The target is the molybdopterin synthase sulfur carrier subunit from Actinomycetota: MTVTVRFFAGARQAAGTASEETELPDGARVTDLVRTLAAAHGPALARVLASSSFLVDEVGGSPERVIPSGAVVDVLPPFSGG

The starting binder is a nanobody of 118 residues: EVQLVESGGGLVQPGGSLTLSCAASGSTISNYLLAWYRQAPGKKRELVAGITSSGIIGYMDSVKGRFTISRDNAKNSVYLQMNSLRAEDTAVYYCAAQNEDDVDDSYWGQGTLVTVSS

Predicted starting complex, target first:
Amino acid sequence: MTVTVRFFAGARQAAGTASEETELPDGARVTDLVRTLAAAHGPALARVLASSSFLVDEVGGSPERVIPSGAVVDVLPPFSGG
Amino acid sequence: EVQLVESGGGLVQPGGSLTLSCAASGSTISNYLLAWYRQAPGKKRELVAGITSSGIIGYMDSVKGRFTISRDNAKNSVYLQMNSLRAEDTAVYYCAAQNEDDVDDSYWGQGTLVTVSS
């Protein structure tokens, strides 16, 4: 199945793009998406993803949540404070 | 440098409503990813809702349908309208901002306490 991934702020900088399409097995979870993105992009994005929040069709929840086919996943980076 | 100051917290009965405000100063926040987080006693700080500079809004499933995030760039502010409050919503609520184009330009407020109790 294909999902659209959108990266914001620090996640966008780490990914090097604002969005991409990602192929996943049917029934994949957010944790599977994280693994796929880390493999495709390398350690800089992997480190950001480890502390990021994921919105699947604008709803956040457990990383064990199943991703629907054709979903849009928004990646919100961690916020560091001054 | 941006400073964020939350207000509007307090004691409210279950089923009640409360509006949180977060006023930013120092710089305009129009290019910032804005979010509300909360931290209940003994728990990790968790995302509640986010709103991007382009107006994309997302909610954690535990609050969707009850909470509404909004931003007012002219007033340099972000808001959280909380309805149908439950005891489990009791927490310190934090406003956060991150510049969409500069990862090192991010900020947290000091927090405002919301207590939901009869």

The site takes in the target's Phe8 to Gln13, running from a strand into a helix, a loop from Glu58 to Gly61, and the stretch from Leu76 to the end of the chain. The nanobody meets it with its three binding loops, CDR1 to CDR3, and part of its framework. Numbering is sequential along each chain and follows no antibody scheme. All structures and binding outcomes here are computed, and none has been tested by experiment.

## Round 1

Imagine a binder that differs from the starting design only by I56S. How would its affinity compare?

Its predicted affinity is far lower, so the start remains the working design. In CDR2, Ile56 rests against the target's Phe8, whereas the serine variant has no reliable modelled placement. A small polar side chain probably cannot cover the aromatic ring as isoleucine does.

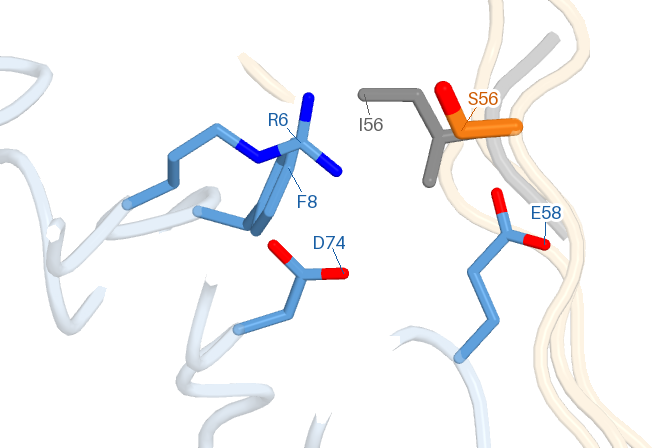
I56S is shown with the old side chain gray, the new one orange, and target residues Arg6, Phe8, Glu58 and Asp74 blue. Dashes in these pictures mark polar contacts in a single prediction; the text counts only contacts that most of the models share.

## Round 2

Would dropping V103P+S106Q from the panel mean missing a better binder?

Yes, the pair is predicted to bind better, and both replacements enter the working design. In CDR3, Pro103 keeps valine's contacts with the target's Gly10 and Gln13 and adds Ala9. Gln106 retains serine's hydrogen bond to the backbone of target Ser80, adds one to its side chain, and lies against both Phe79 and Ser80.

Elsewhere, the binder's Trp108 reaches target Gly82, while its Ala35 and Met60 lose touch with target Phe79 and Gly61, respectively. Proline may steady the loop and glutamine offers more reach, but their shares of the gain cannot be separated here.

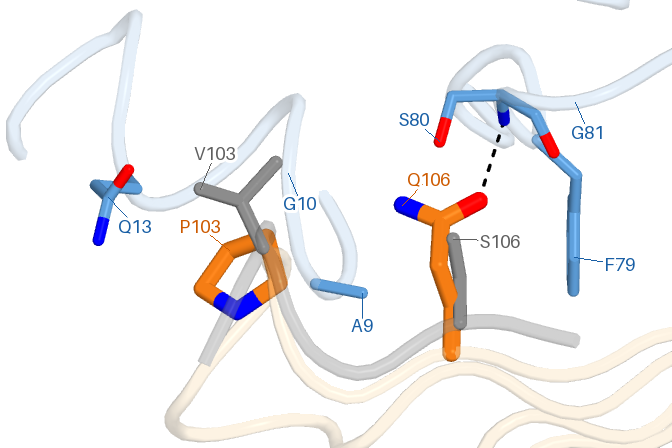
V103P+S106Q appears with target residues Ala9, Gly10, Gln13, Phe79, Ser80 and Gly81.

## Round 3

Is G58I expected to enhance affinity, reduce it, or be neutral?

It is expected to reduce affinity sharply. The binder's Gly58, in CDR2, only grazes the target's Leu55 and Glu58, and with isoleucine no convincing complex emerges. Glycine's sparse contacts may conceal a space too tight for a branched side chain.

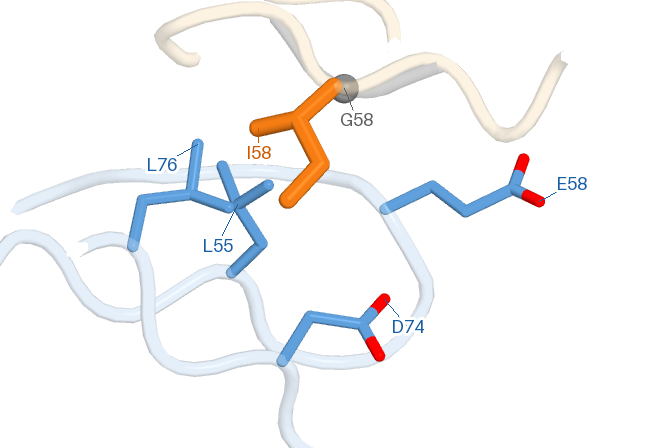
The G58I variant is laid onto the earlier design's pose beside target Leu55, Glu58, Asp74 and Leu76.

## Round 4

Suppose the working design changes only by Q106G. What happens to its affinity?

Predicted affinity falls a long way. Glycine holds a hydrogen bond to target Ser80 through its own backbone, but gives up glutamine's side-chain bonds and its packing against target Phe79 and Ser80.

The binder's Gln98 also loses target Ala9 and Gly10, and its Leu33 loses target Pro77. New contacts from other binder residues to the target's Arg6, Phe79 and Ser80 do not compensate, suggesting that Gln106 helps seat the surrounding interface.

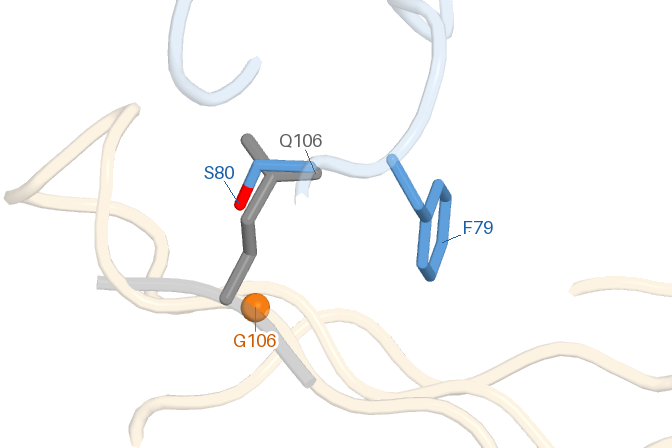
Q106G is drawn beside the target's Phe79 and Ser80.

## Round 5

If G58F+E100M is left off the panel, is a better binder overlooked?

No, computed binding is much weaker, and the variant cannot be placed with confidence. In the working design, Glu100 of CDR3 hydrogen-bonds to the backbone of target Ala9, while its own backbone bonds to target Arg12. Methionine lacks glutamate's carboxylate, and phenylalanine adds bulk where the binder's Gly58 skims the target. Either replacement could be responsible.

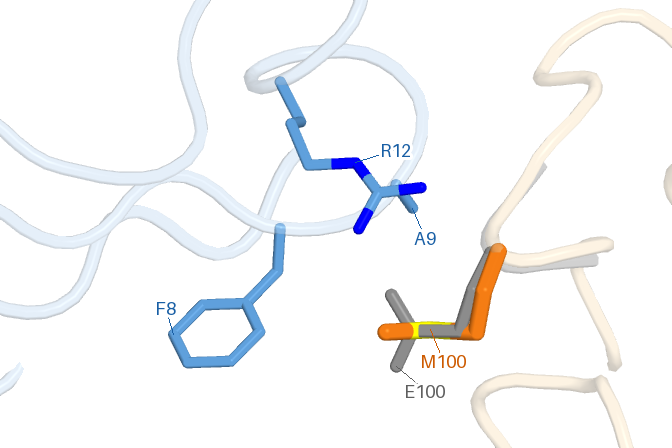
The E100M replacement appears with target Phe8, Ala9 and Arg12.

## Round 6

How would you classify Y59W: affinity-enhancing, affinity-reducing, or neutral?

It is strongly affinity-reducing in the prediction. Tyr59 in CDR2 pairs backbone to backbone with the target's Glu58 and Gly60. Tryptophan keeps those hydrogen bonds, and the binder's Asp61 even gains a contact with target Val59. The contacts do not explain the loss.

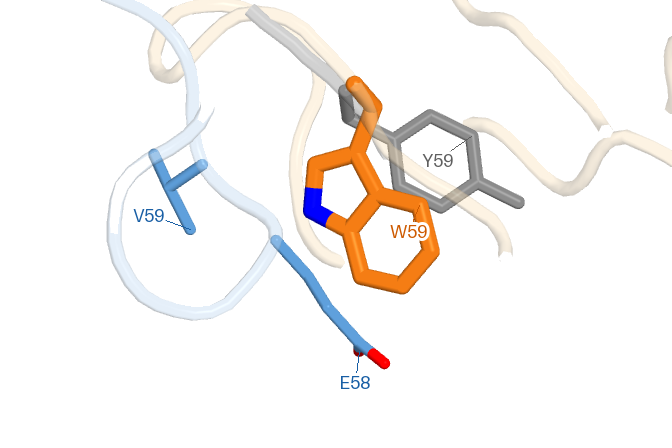
Y59W is shown next to target Glu58 and Val59.

## Round 7

Picture the working design with Q98I alone. How does its affinity compare?

It is predicted to be far lower. Gln98 in CDR3 sits against the target's Ala9 and Phe79 and hydrogen-bonds to the backbone at Gly10 and Pro78, linking two parts of the site. Isoleucine's side chain cannot form those bonds, which may be why the variant finds no dependable binding position.

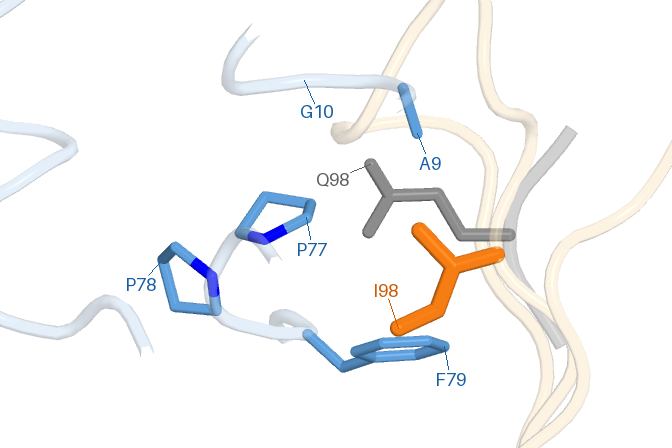
The Q98I variant is overlaid on the earlier design's pose, with target Ala9, Gly10, Pro77, Pro78 and Phe79.

## Round 8

Would setting D101T aside mean passing over a better binder?

No, it is predicted to bind about the same, and the working design keeps Asp101. This CDR3 aspartate forms a salt bridge with target Arg12, whereas threonine makes no lasting contact. The bridge seems to contribute little, as often happens when water competes for charged groups.

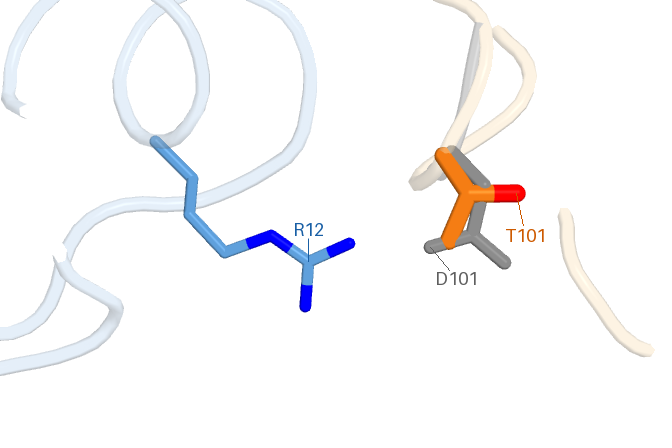
D101T is drawn with the target's Arg12.

## Round 9

Does I57T count as enhancing, reducing, or neutral for affinity?

It enhances predicted affinity, and Thr57 joins the working design. Isoleucine and threonine at this CDR2 position both merely brush target Glu58. The binder's Ala35 regains contact with target Phe79, but that also happens in round 4, so the contacts offer no clear explanation. Threonine may suit the loop by keeping a branched shape while being more polar.

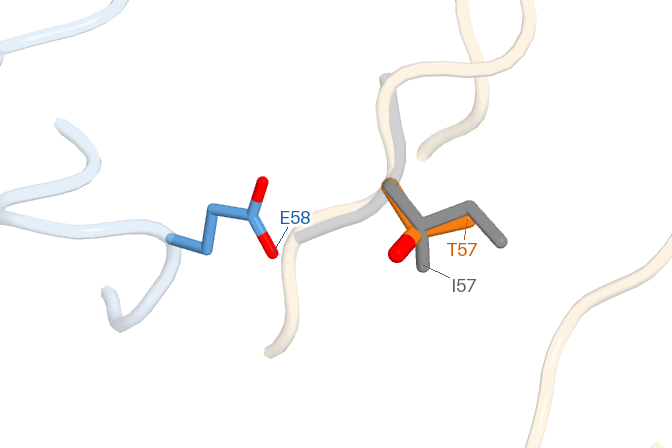
I57T appears beside the target's Glu58.

## Round 10

Consider a version of the working design that differs only by I56N. Where does its affinity stand?

Its modelled affinity is much lower. Ile56 lies on the target's Phe8, and with asparagine there the complex becomes uncertain. Asparagine is closer to isoleucine in size than serine is, yet both fare badly, which points to a need for nonpolar surface against the ring.

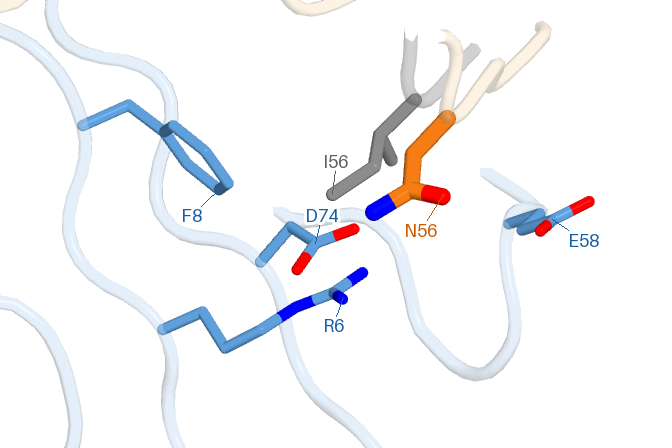
I56N is shown among target Arg6, Phe8, Glu58 and Asp74.

## Round 11

Does a panel without Q98F miss a better binder?

No, predicted binding declines steeply. Phenylalanine gives up glutamine's hydrogen bonds to target Gly10 and Pro78 and settles against Phe8, Leu76 and Pro77 as the nanobody shifts. The binder's Leu33 trades target Ala9, Pro77 and Phe79 for Phe8 and Asp74, and its Tyr37 bonds to the backbone of target Pro77. As with isoleucine, a hydrophobic side chain appears unable to stand in for glutamine's polar links.

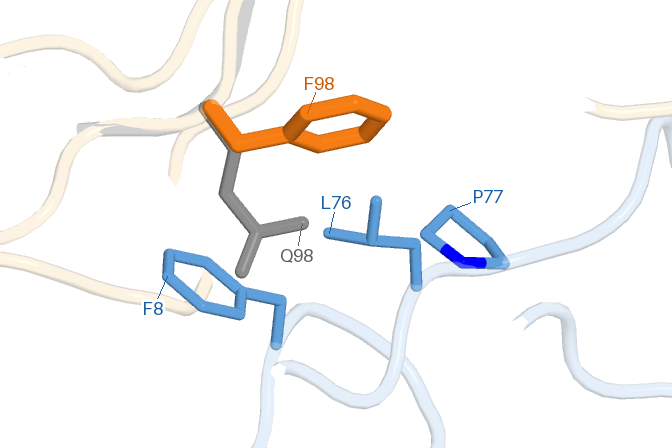
Q98F is shown with the old binder laid onto the new pose, beside target Phe8, Leu76 and Pro77.

## Round 12

Which describes G58F+Q106N: affinity-enhancing, affinity-reducing, or neutral?

The pair is computed to be strongly affinity-reducing, and it yields no trustworthy arrangement on the target. Asparagine is one carbon shorter than Gln106 and may fall short of target Phe79 and Ser80. However, a ring replacing the binder's Gly58 near target Leu55 and Glu58 could account for the loss alone, so asparagine cannot be judged separately.

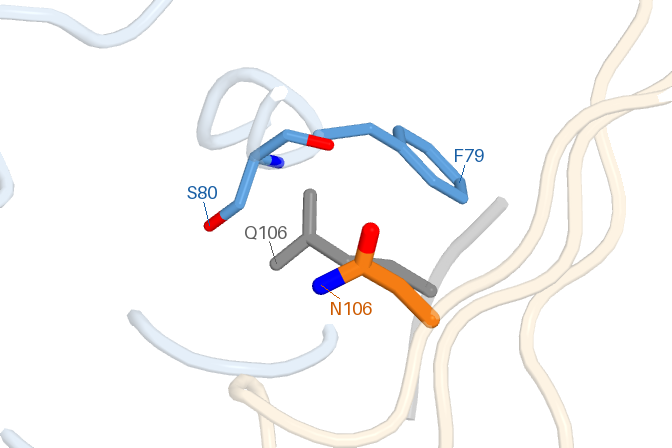
The Q106N replacement appears with target Phe79 and Ser80.

## Round 13

Imagine A97T as the only change to the working design. How would affinity respond?

It is predicted to be lower. Both alanine and threonine at this CDR3 position make only glancing contact with target Phe79. The binder's Gln98 gains a contact with target Pro77, while its Gln106 stops packing against target Ser80. The larger, branched side chain may nudge the loop out of its preferred shape.

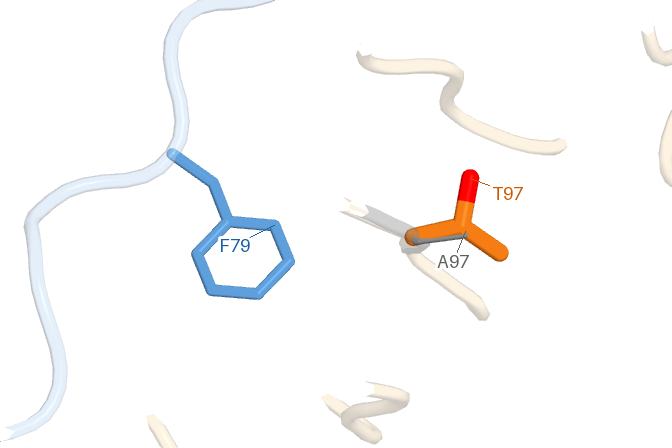
A97T is drawn near the target's Phe79.

## Round 14

Would removing E100R from the panel cost a better binder?

No, binding is expected to weaken greatly. Glu100 hydrogen-bonds with the target's Ala9 and Arg12, while the arginine variant has no well-defined placement. Arginine's side chain cannot accept a hydrogen bond as glutamate's can, and its positive charge may also repel target Arg12.

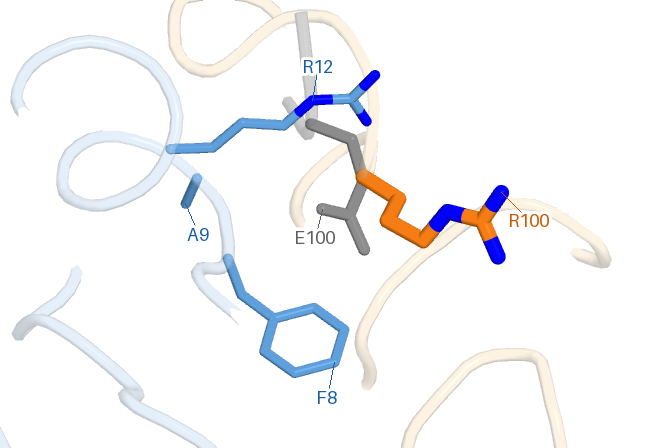
E100R is shown with target Phe8, Ala9 and Arg12.

## Round 15

Should Q98F+E100M be classed as raising affinity, lowering it, or leaving it unchanged?

It lowers predicted affinity by a wide margin, and no credible complex results. The pair removes the CDR3 side chains that bond to the target's backbone at Ala9, Gly10 and Pro78. Since Q98F alone already does badly, methionine's own effect remains unknown.

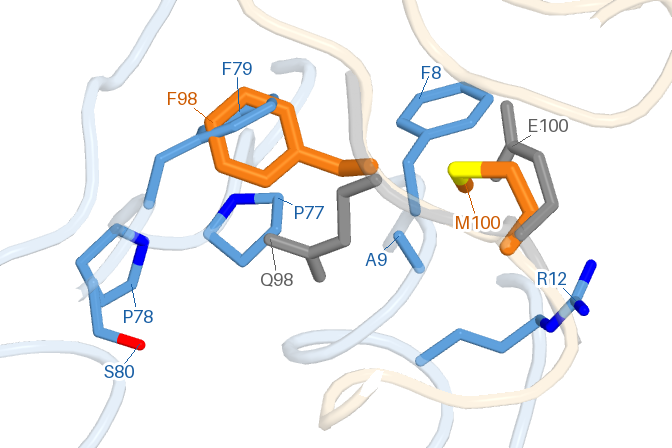
The Q98F+E100M variant is laid onto the earlier design's pose, with target Phe8, Ala9, Arg12 and Pro77 through Ser80.

## Round 16

Take the working design and change only L33Y. How does the affinity compare?

Computed affinity is far lower. Leu33 in CDR1 nestles against the target's Ala9, Leu76, Pro77 and Phe79, and tyrosine touches the same residues. The losses lie elsewhere: binder Tyr59 and Glu100 lose their hydrogen bonds to target Glu58 and Ala9, respectively, and binder Met60 leaves target Gly60. The larger ring may wedge the two surfaces apart.

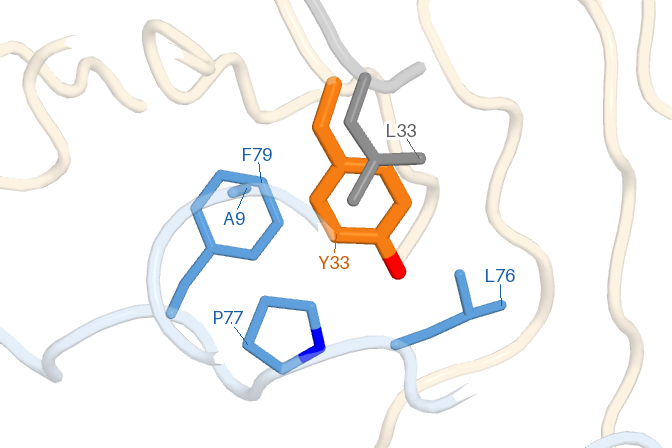
L33Y appears with target Ala9, Leu76, Pro77 and Phe79.

## Round 17

If Y59F is dropped, does a better binder go with it?

No, predicted binding declines. Phenylalanine preserves tyrosine's backbone bonds to target Glu58 and Gly60, and the only contact lost is between binder Leu33 and target Ala9. That explains little, but alongside the larger drop with tryptophan, the result suggests that both tyrosine's hydroxyl and its ring size matter.

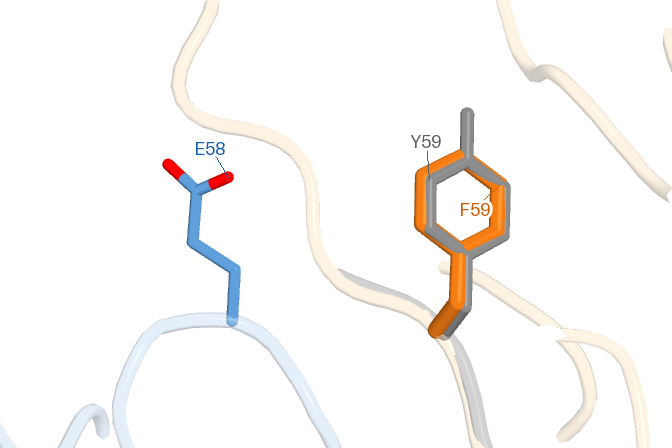
Y59F is drawn next to the target's Glu58.

## Round 18

Is G58T+D101W affinity-enhancing, affinity-reducing, or neutral?

It is predicted to reduce affinity greatly, and its position on the target is unresolved. Tryptophan removes the salt bridge to target Arg12, although round 8 suggests that this loss alone is tolerable. Crowding by threonine near target Leu55 and Glu58 would fit the other variants that replace the binder's Gly58, but tryptophan's bulk could also contribute.

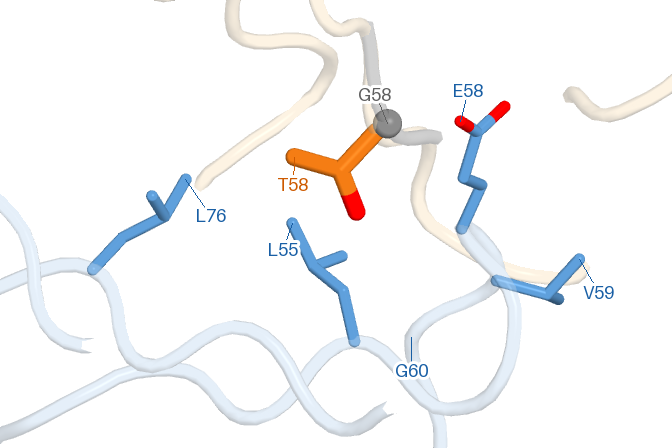
G58T is shown with the variant laid onto the earlier design's pose, beside target Leu55, Glu58, Val59, Gly60 and Leu76.

## What the predictions favor

The best design overall carries I57T+V103P+S106Q and is predicted to bind far better than the start, with moderate confidence in its modelled interface.

Its sequence is: EVQLVESGGGLVQPGGSLTLSCAASGSTISNYLLAWYRQAPGKKRELVAGITSSGITGYMDSVKGRFTISRDNAKNSVYLQMNSLRAEDTAVYYCAAQNEDDPDDQYWGQGTLVTVSS

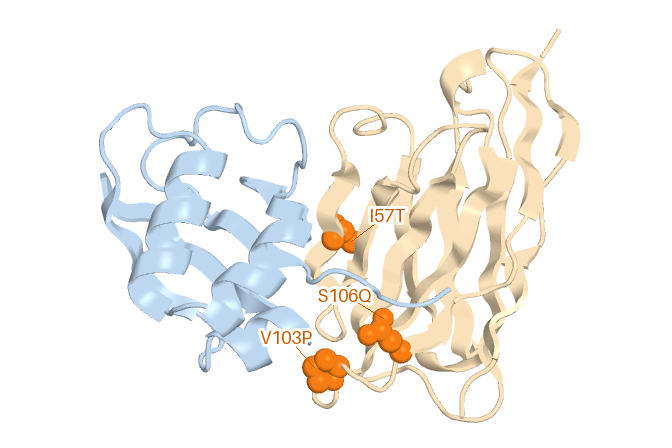
The whole final complex shows the target in pale blue, the binder in pale orange, and the I57T+V103P+S106Q side chains as orange spheres.

The predictions favor a binder that covers the target's two phenylalanines with well-fitted nonpolar surface. The binder's Ile56, with Thr52, meets target Phe8, while its Leu33, Ala35, Tyr37, Ala96 and Trp108 gather around target Phe79. In CDR3, they favor polar side chains that reach the target's backbone: Gln98, Glu100 and Gln106, the last introduced together with Pro103. Along the target's Glu58 to Gly60, the preferred binder residues are Thr57, a compact Gly58, and Tyr59 with its backbone pairing.

The changes to avoid in the binder, by these predictions, are small polar residues at 56, added bulk at 33, 58 or 97, other aromatic rings at 59, hydrophobic residues at 98, arginine at 100 and glycine at 106. The salt bridge from Asp101 appears dispensable, at least when threonine takes its place.